# A nanobody against the small subunit of phosphomevalonate dehydratase

The target is the phosphomevalonate dehydratase small subunit of Methanococcoides burtonii: MVTIKIECRTIARGVAEGEVLLSEDALSFLGNVDPKTGVVVDPGHAIYGECIRDKILVFPHGKGSTVGSYVIYQLKKNNVSPAAMINIDSEPIVAVGAIISDIPLVDRLDKDPFTIFKNGDRVKVDSTSGFVELMDR

The starting nanobody is: QVQLQESGGGLVQAGGSLRLSCAASGSISGLTAMGWYRQAPGKEREFVAAIFVNGNTIYRDSVKGRFTISRDNAKNTVYLQMNSLKPEDTAVYYCAAFLWTRGRAIVYWGQGTQVTVSS

Modelled complex:
Amino acid sequence: MVTIKIECRTIARGVAEGEVLLSEDALSFLGNVDPKTGVVVDPGHAIYGECIRDKILVFPHGKGSTVGSYVIYQLKKNNVSPAAMINIDSEPIVAVGAIISDIPLVDRLDKDPFTIFKNGDRVKVDSTSGFVELMDR
Amino acid sequence: QVQLQESGGGLVQAGGSLRLSCAASGSISGLTAMGWYRQAPGKEREFVAAIFVNGNTIYRDSVKGRFTISRDNAKNTVYLQMNSLKPEDTAVYYCAAFLWTRGRAIVYWGQGTQVTVSS
């Protein structure tokens, strides 16, 4: 069994493991995601209808209103947040939300996550140590 | 390199008001938001309110309408006006400053100020 270990930058500390959900679209947590269910509810979004609960959510960056930081917090309080998040390059909205909610967040992976991961891959995010590990395909 | 000094806590009767202040000093370049958390004995720390540098505010649902967060940009000071206080608001209130600098997220915490609401 071969595992792939990718170095990354720590944004919000923590360790989590779960199934990858890839979103090629940036996420506006205010508007794209229902904070009560964790379901992506914007019909125009690439992952419309998917539930982000307990996923390793991979997306380029957040966008939209700074209220999105509070939506991330609501997701955590409702137990429907991602287990961890991976960005290409993080921005303040998602970063503040992740920190406030104690959700691990990393970015700037040494390999492009949209190239190396597929939906359903099992991945460990060790933001505290600064690496992501592809466990099994 | 950010120091946060809270003030304004104390003992107040239920239904009363208090105004908390938090002054930030030091290297505040990259400040994104300031806010308040609280922690009662034996409970987890919980988010109360935050204000972003663009003026947008967010509130915990249980305090919305009773608490107001505001900011004095010239003094790098954030205020929490707490009205209609209830015994369940009793906690140590902590100021937090959220910075984004050189692509890094950094959180600074104050030492806390006690708020006690008596019946």

The site is largely helical. One stretch of the target presents T66, V67, S69, Y70 and Y73, and another presents the nonpolar P92, A95, V96, I99 and I100. Beside them lie the target's S90 and E91 in a loop and R9 on a strand. The nanobody meets this surface mainly through CDR2, CDR3 and framework residues.

Nothing here rests on measurement: every structure and every effect on binding is predicted. Residues are numbered sequentially along each chain, without an antibody numbering scheme. Each round makes substitutions in the running best, which at first is the starting nanobody.

## CDR1 and CDR2 against the helices

Round 1 makes T32->F in CDR1, where the threonine only grazes target P92 and V96. The modelled interaction gets weaker, and the substitution is dropped. No reliable binding geometry emerges, so there are no new contacts to interpret. An aromatic ring may simply be too large for this position.

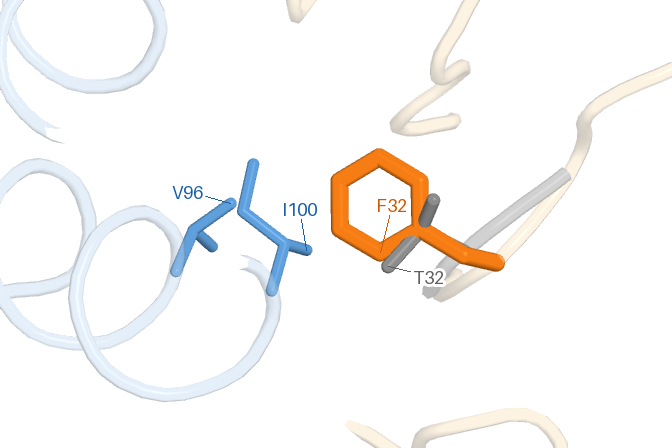
T32->F near target V96 and I100, with the old binder laid onto the new pose, the old side chain in gray, the new one in orange and target residues in blue. These views use one predicted model apiece and draw its polar contacts as dashes; the text follows the consensus of the predictions, so the two can differ.

Round 2 pairs F52->L in CDR2 with R102->G in CDR3. F52 rests against target T66 and S69, while R102 just reaches target R9. The pair is predicted to impair binding and is discarded. The nanobody can no longer be placed with confidence. Losing the broad face of the ring is a plausible cause, although this round cannot separate the two substitutions.

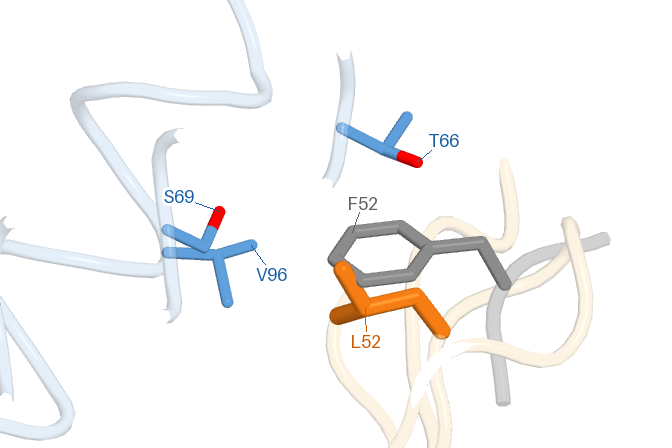
F52->L with target T66, S69 and V96.

Round 3 combines T32->M, F52->H and N54->L. T32 lies at the fringe of target P92 and V96, F52 packs against target T66 and S69, and N54 in CDR2 brushes that same T66. The result is a weaker modelled interaction, so the starting nanobody remains the running best. Again the pose is uncertain. A longer chain at 32, a more polar ring at 52 and a nonpolar group at 54 could each contribute.

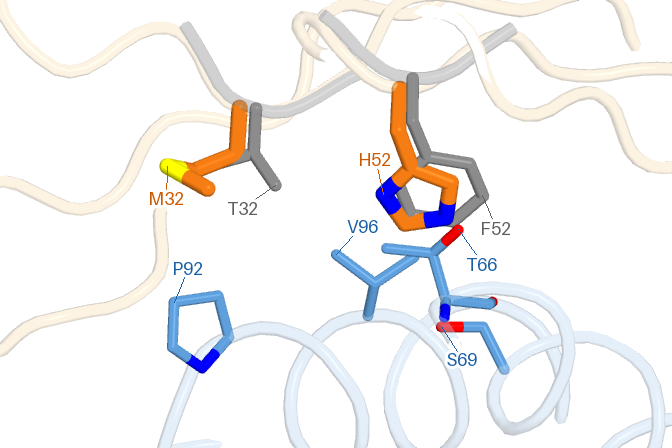
F52->H and T32->M with target T66, S69, P92 and V96.

Round 4 brings I28->L and T32->V in CDR1, along with N54->D. I28 has no lasting contact with the target, T32 skims target P92 and V96, and N54 skims target T66. The modelled interaction gets much stronger, and all three substitutions are carried forward.

V32 now packs against target V96, while D54 both hydrogen-bonds to target T66 and packs against it. Binder I58 also gains contact with target Y73. Valine keeps the shape of threonine but replaces its hydroxyl with a methyl group, which probably suits a nonpolar neighbour, and aspartate is a good acceptor for a threonine hydroxyl. These are likely contributors, though no substitution is tested alone.

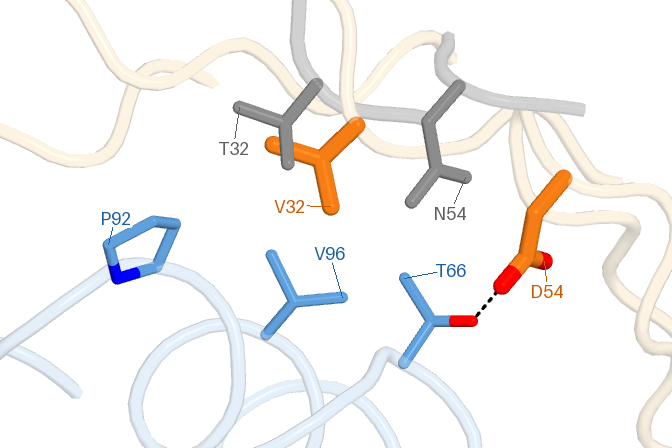
T32->V and N54->D with target T66, P92 and V96.

## Around target V96 and I99

Round 5 makes V53->I and N56->D in CDR2 and A105->L in CDR3. V53 does not engage the target, N56 hydrogen-bonds to target T66, and A105 lightly touches target I99. Together they are predicted to impair binding, and none is kept.

D56 retains the hydrogen bond, and I53 stays out of contact. L105 packs against target A95, V96 and I99, and binder F52 reaches target I93. However, binder V32 and F98 lose their packing on target V96, as does F52 on target T66. The leucine may win its place by displacing neighbours, a reminder that new contacts can cost existing ones.

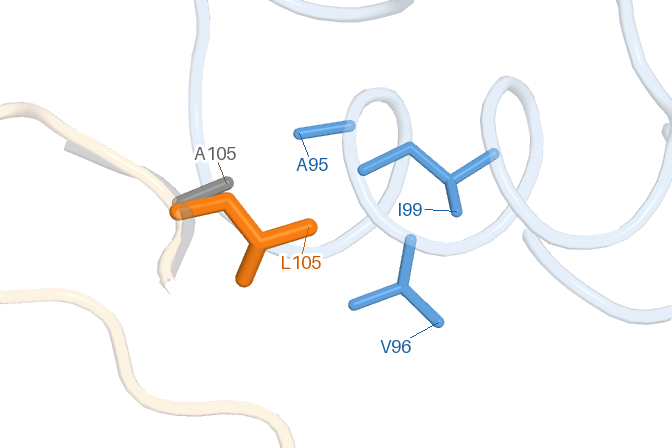
A105->L with target A95, V96 and I99.

In round 6 the substitutions are F52->T, T57->K and F98->I. F52 covers target T66, S69 and V96, T57 in CDR2 grazes target Y70, and F98 in CDR3 spans target V96, I99 and I100. The modelled interaction weakens, leaving the running best in place.

T52 makes no persistent contact, K57 still only grazes target Y70, and I98 holds on to target I99 alone. Binder A33, N56 and I58 pick up target V96, V67 and I100, respectively. These gains apparently cannot replace the surface that the rings cover.

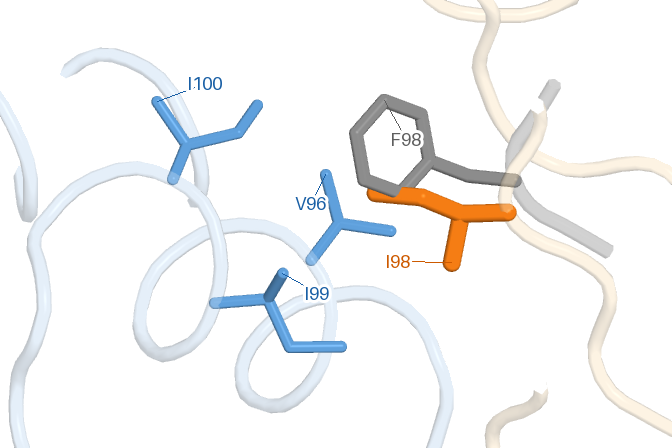
F98->I with target V96, I99 and I100.

Round 7 tests F52->D alone, replacing the ring that lies over target T66, S69 and V96. This is predicted to impair binding severely, and phenylalanine stays. The variant has no dependable pose. A short carboxylate probably leaves the packing space empty, and it is costly to strip of water beside a valine.

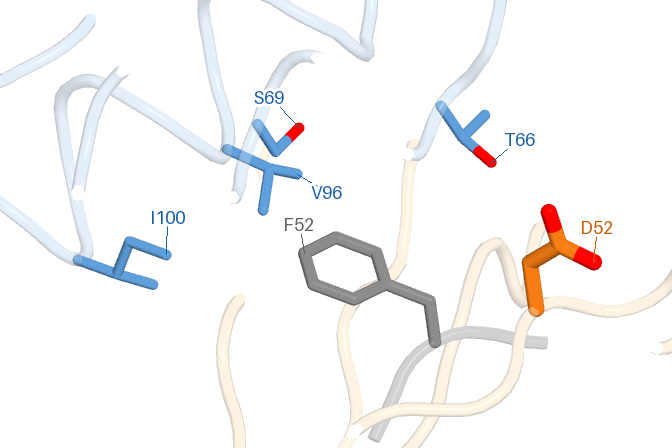
F52->D with target T66, S69, V96 and I100.

## The CDR2 and CDR3 loops

Round 8 joins V53->T with R102->G. In the running best, neither residue is in steady contact with the target. The pair is predicted to improve binding and enters the running best. T53 remains clear of the target and G102 only brushes target R9, so the contacts do not explain the gain. Removing a positive charge near that arginine might help, as might a change in loop shape, but neither substitution can be credited alone.

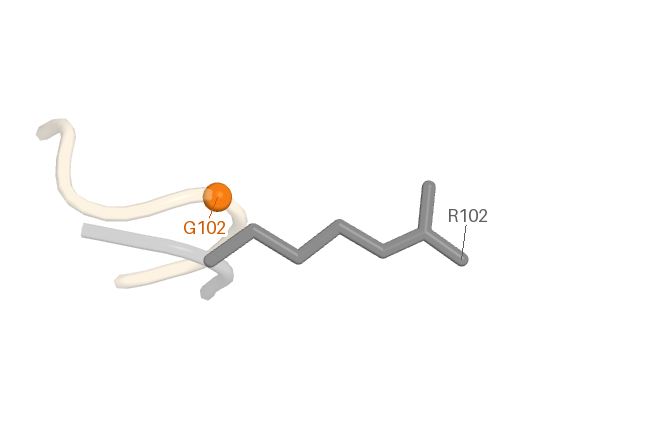
R102->G, with no target residue close enough to be drawn.

Round 9 makes T101->I at a CDR3 position that has no regular partner on the target. Predicted binding is essentially unchanged, and threonine is retained. The isoleucine finds no partner either. Elsewhere, the backbone of binder Y59 gains a hydrogen bond to target Y73, binder K64 approaches the like-charged target K77, and binder V107 loses its packing on target I99. These shifts may roughly cancel.

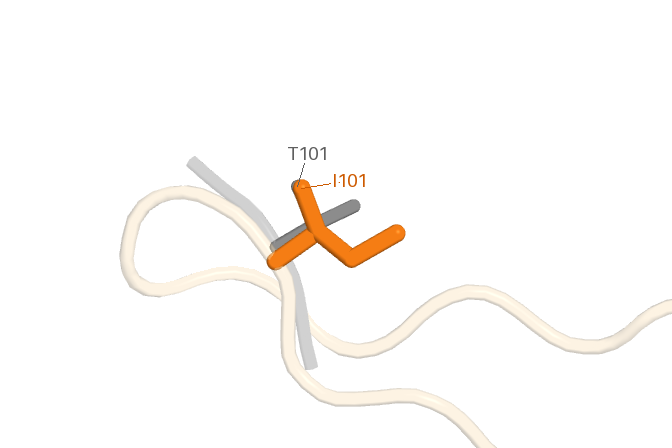
T101->I, with no target residue near enough to appear.

Round 10 couples F52->Q with D54->S. F52 lies against target T66, S69 and V96, and D54 both packs against and hydrogen-bonds to T66. The modelled interaction gets weaker, and the pair is set aside.

Q52 packs against target T66 and hydrogen-bonds to its backbone and to target S69, while S54 keeps a hydrogen bond to T66. Binder R104 gains packing on target R9, but binder V32 leaves target V96. Target K77 loses a salt bridge with binder D61 and has binder R60 nearby instead. The new hydrogen bonds, which must compete with water, may be a poor exchange for the lost packing and charge pairing.

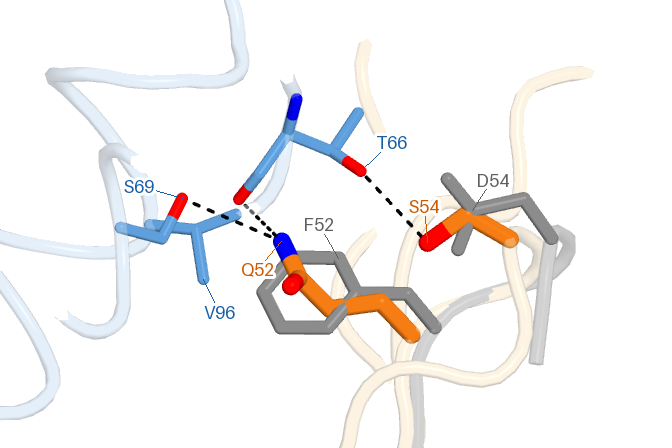
F52->Q and D54->S with target T66, S69 and V96.

Round 11 alters CDR3 with W100->F, R104->I and V107->F. W100 stretches across target I11, S90, E91, P92 and A95, R104 just meets target R9, and V107 sits against target I99. A far weaker modelled interaction follows, and all three are rejected. With no trustworthy pose, the cause is uncertain. Shrinking the broad indole or crowding the valine's position could each upset the fit of the loop.

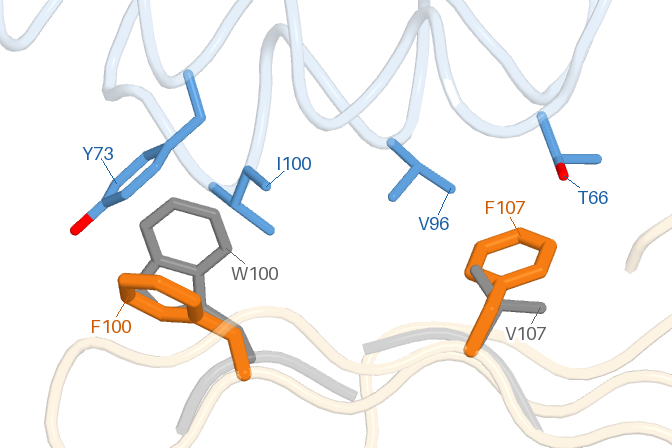
W100->F and V107->F with target T66, Y73, V96 and I100, the old binder laid onto the new pose.

## CDR2 along target T66 to Y73

Round 12 makes Y59->I, where the tyrosine has only glancing contact with target Y73. The modelled interaction gets slightly stronger, and I59 is carried forward. The isoleucine touches Y73 just as lightly, so the contacts offer no explanation for this small gain.

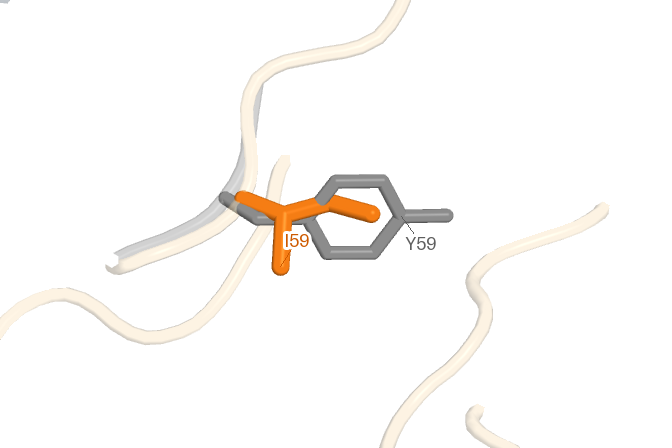
Y59->I, with no target residue within drawing range.

Round 13 applies F52->L by itself to the ring that covers target T66, S69 and V96. The substitution is predicted to impair binding greatly and is not adopted. L52 scarcely reaches target T66 and S69. Binder V32 loses its packing on target V96, while target T66 loses both the packing of binder D54 and the hydrogen bond from binder N56. Nonpolar character alone therefore seems insufficient: the flat ring probably also seats the neighbouring residues against the target.

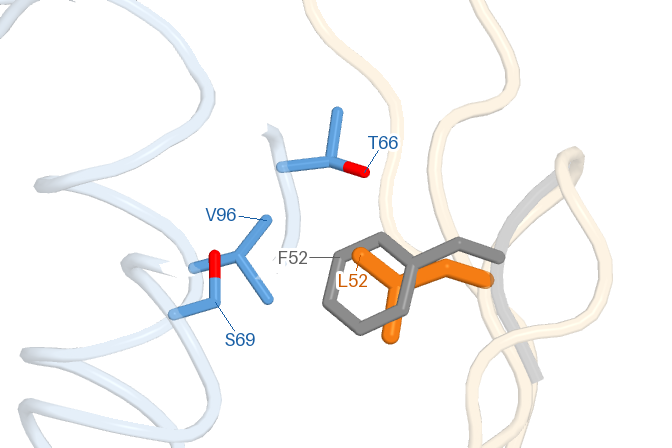
F52->L beside target T66, S69 and V96.

Round 14 introduces I58->K. The isoleucine nestles against target S69, Y70 and Y73. The modelled interaction becomes much weaker, so the running best stands. No well-defined pose is found. Lysine probably brings a charge into a spot shielded by tyrosine rings, while giving up the branched shape that fits between them.

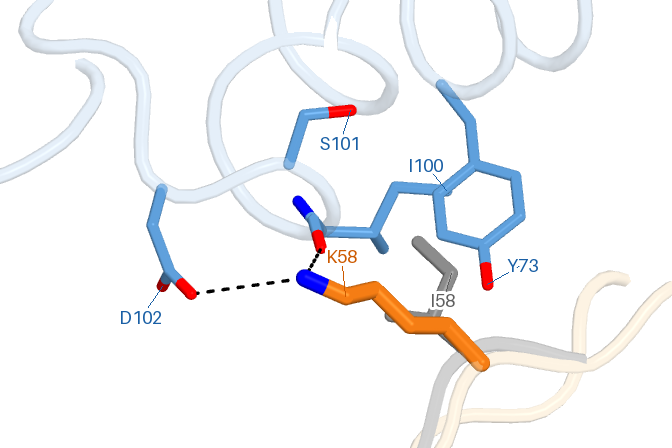
I58->K with target Y73, I100, S101 and D102, the old binder laid onto the new pose.

Round 15 combines N56->Q with R104->W. N56 hydrogen-bonds to target T66, and R104 sits near the like charge of target R9. The prediction is a large loss of binding, and neither is kept.

Q56 packs against target T66 and V67 but lacks the hydrogen bond, and W104 packs against target R9. Binder K64 gains a hydrogen bond to target Y70, and binder W100 gains packing on target I11. The extra methylene of glutamine may carry its amide past the threonine, although the bulky tryptophan could also be responsible.

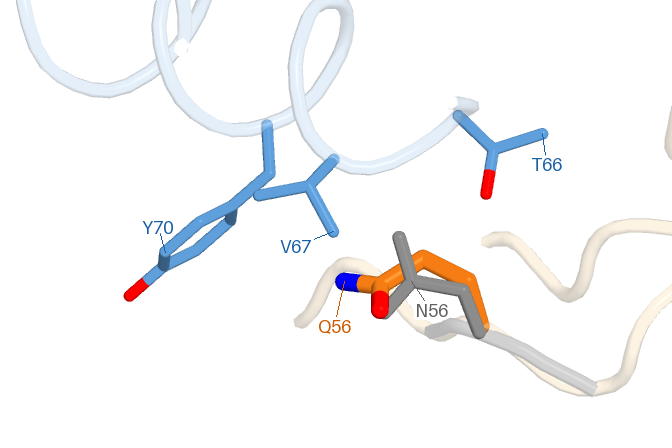
N56->Q with target T66, V67 and Y70.

Round 16 makes D54->L, replacing a side chain that hydrogen-bonds to target T66 and packs against it. This is predicted to impair binding, and aspartate remains. L54 only skims T66. Binder F52, I58 and V107 lose packing on target T66, S69 and I99, respectively. Meanwhile I58 gains target I100, and binder K64 nears target K77. Since a leucine side chain cannot hydrogen-bond, the result suggests that this polar link helps hold CDR2 in position.

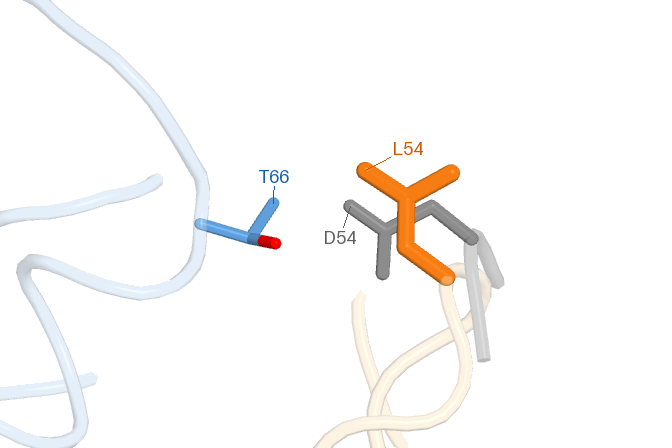
D54->L with target T66.

## The whole interface

The best design overall comes from round 12 and carries I28->L, T32->V, V53->T, N54->D, Y59->I and R102->G. Its modelled interaction is much stronger than that of the starting nanobody, and its interface is predicted with confidence.

Its sequence is: QVQLQESGGGLVQAGGSLRLSCAASGSLSGLVAMGWYRQAPGKEREFVAAIFTDGNTIIRDSVKGRFTISRDNAKNTVYLQMNSLKPEDTAVYYCAAFLWTGGRAIVYWGQGTQVTVSS

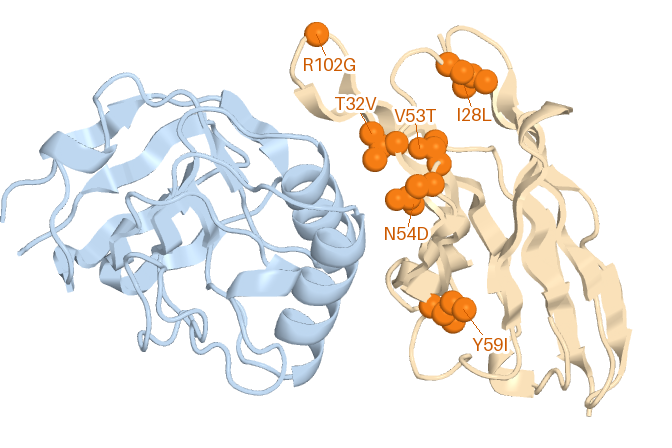
The final complex, with the target in pale blue, the binder in pale orange and the side chains that differ from the start as orange spheres.

The predictions favor a binder that covers the helices with closely fitted nonpolar side chains. The clearest cases are phenylalanine at 52, over target T66, S69 and V96, and isoleucine at 58, against target S69, Y70 and Y73. A compact valine at 32 suits target V96. Binder F98, W100 and V107 cover the target from S90 to I100, though they are varied only in combinations. Framework F47, against target Y73 and I100, is untested.

Around target T66, the predictions favor short hydrogen-bonding side chains, namely aspartate at 54 and asparagine at 56. At the edge of the site, the backbone of binder G103 hydrogen-bonds to target R9.

They disfavor smaller or more polar replacements at 52, lysine at 58, a bulky ring at 32 and leucine at 54. Added contacts are unlikely to improve predicted binding when they cost the packing on target V96 or the hydrogen bonds to target T66.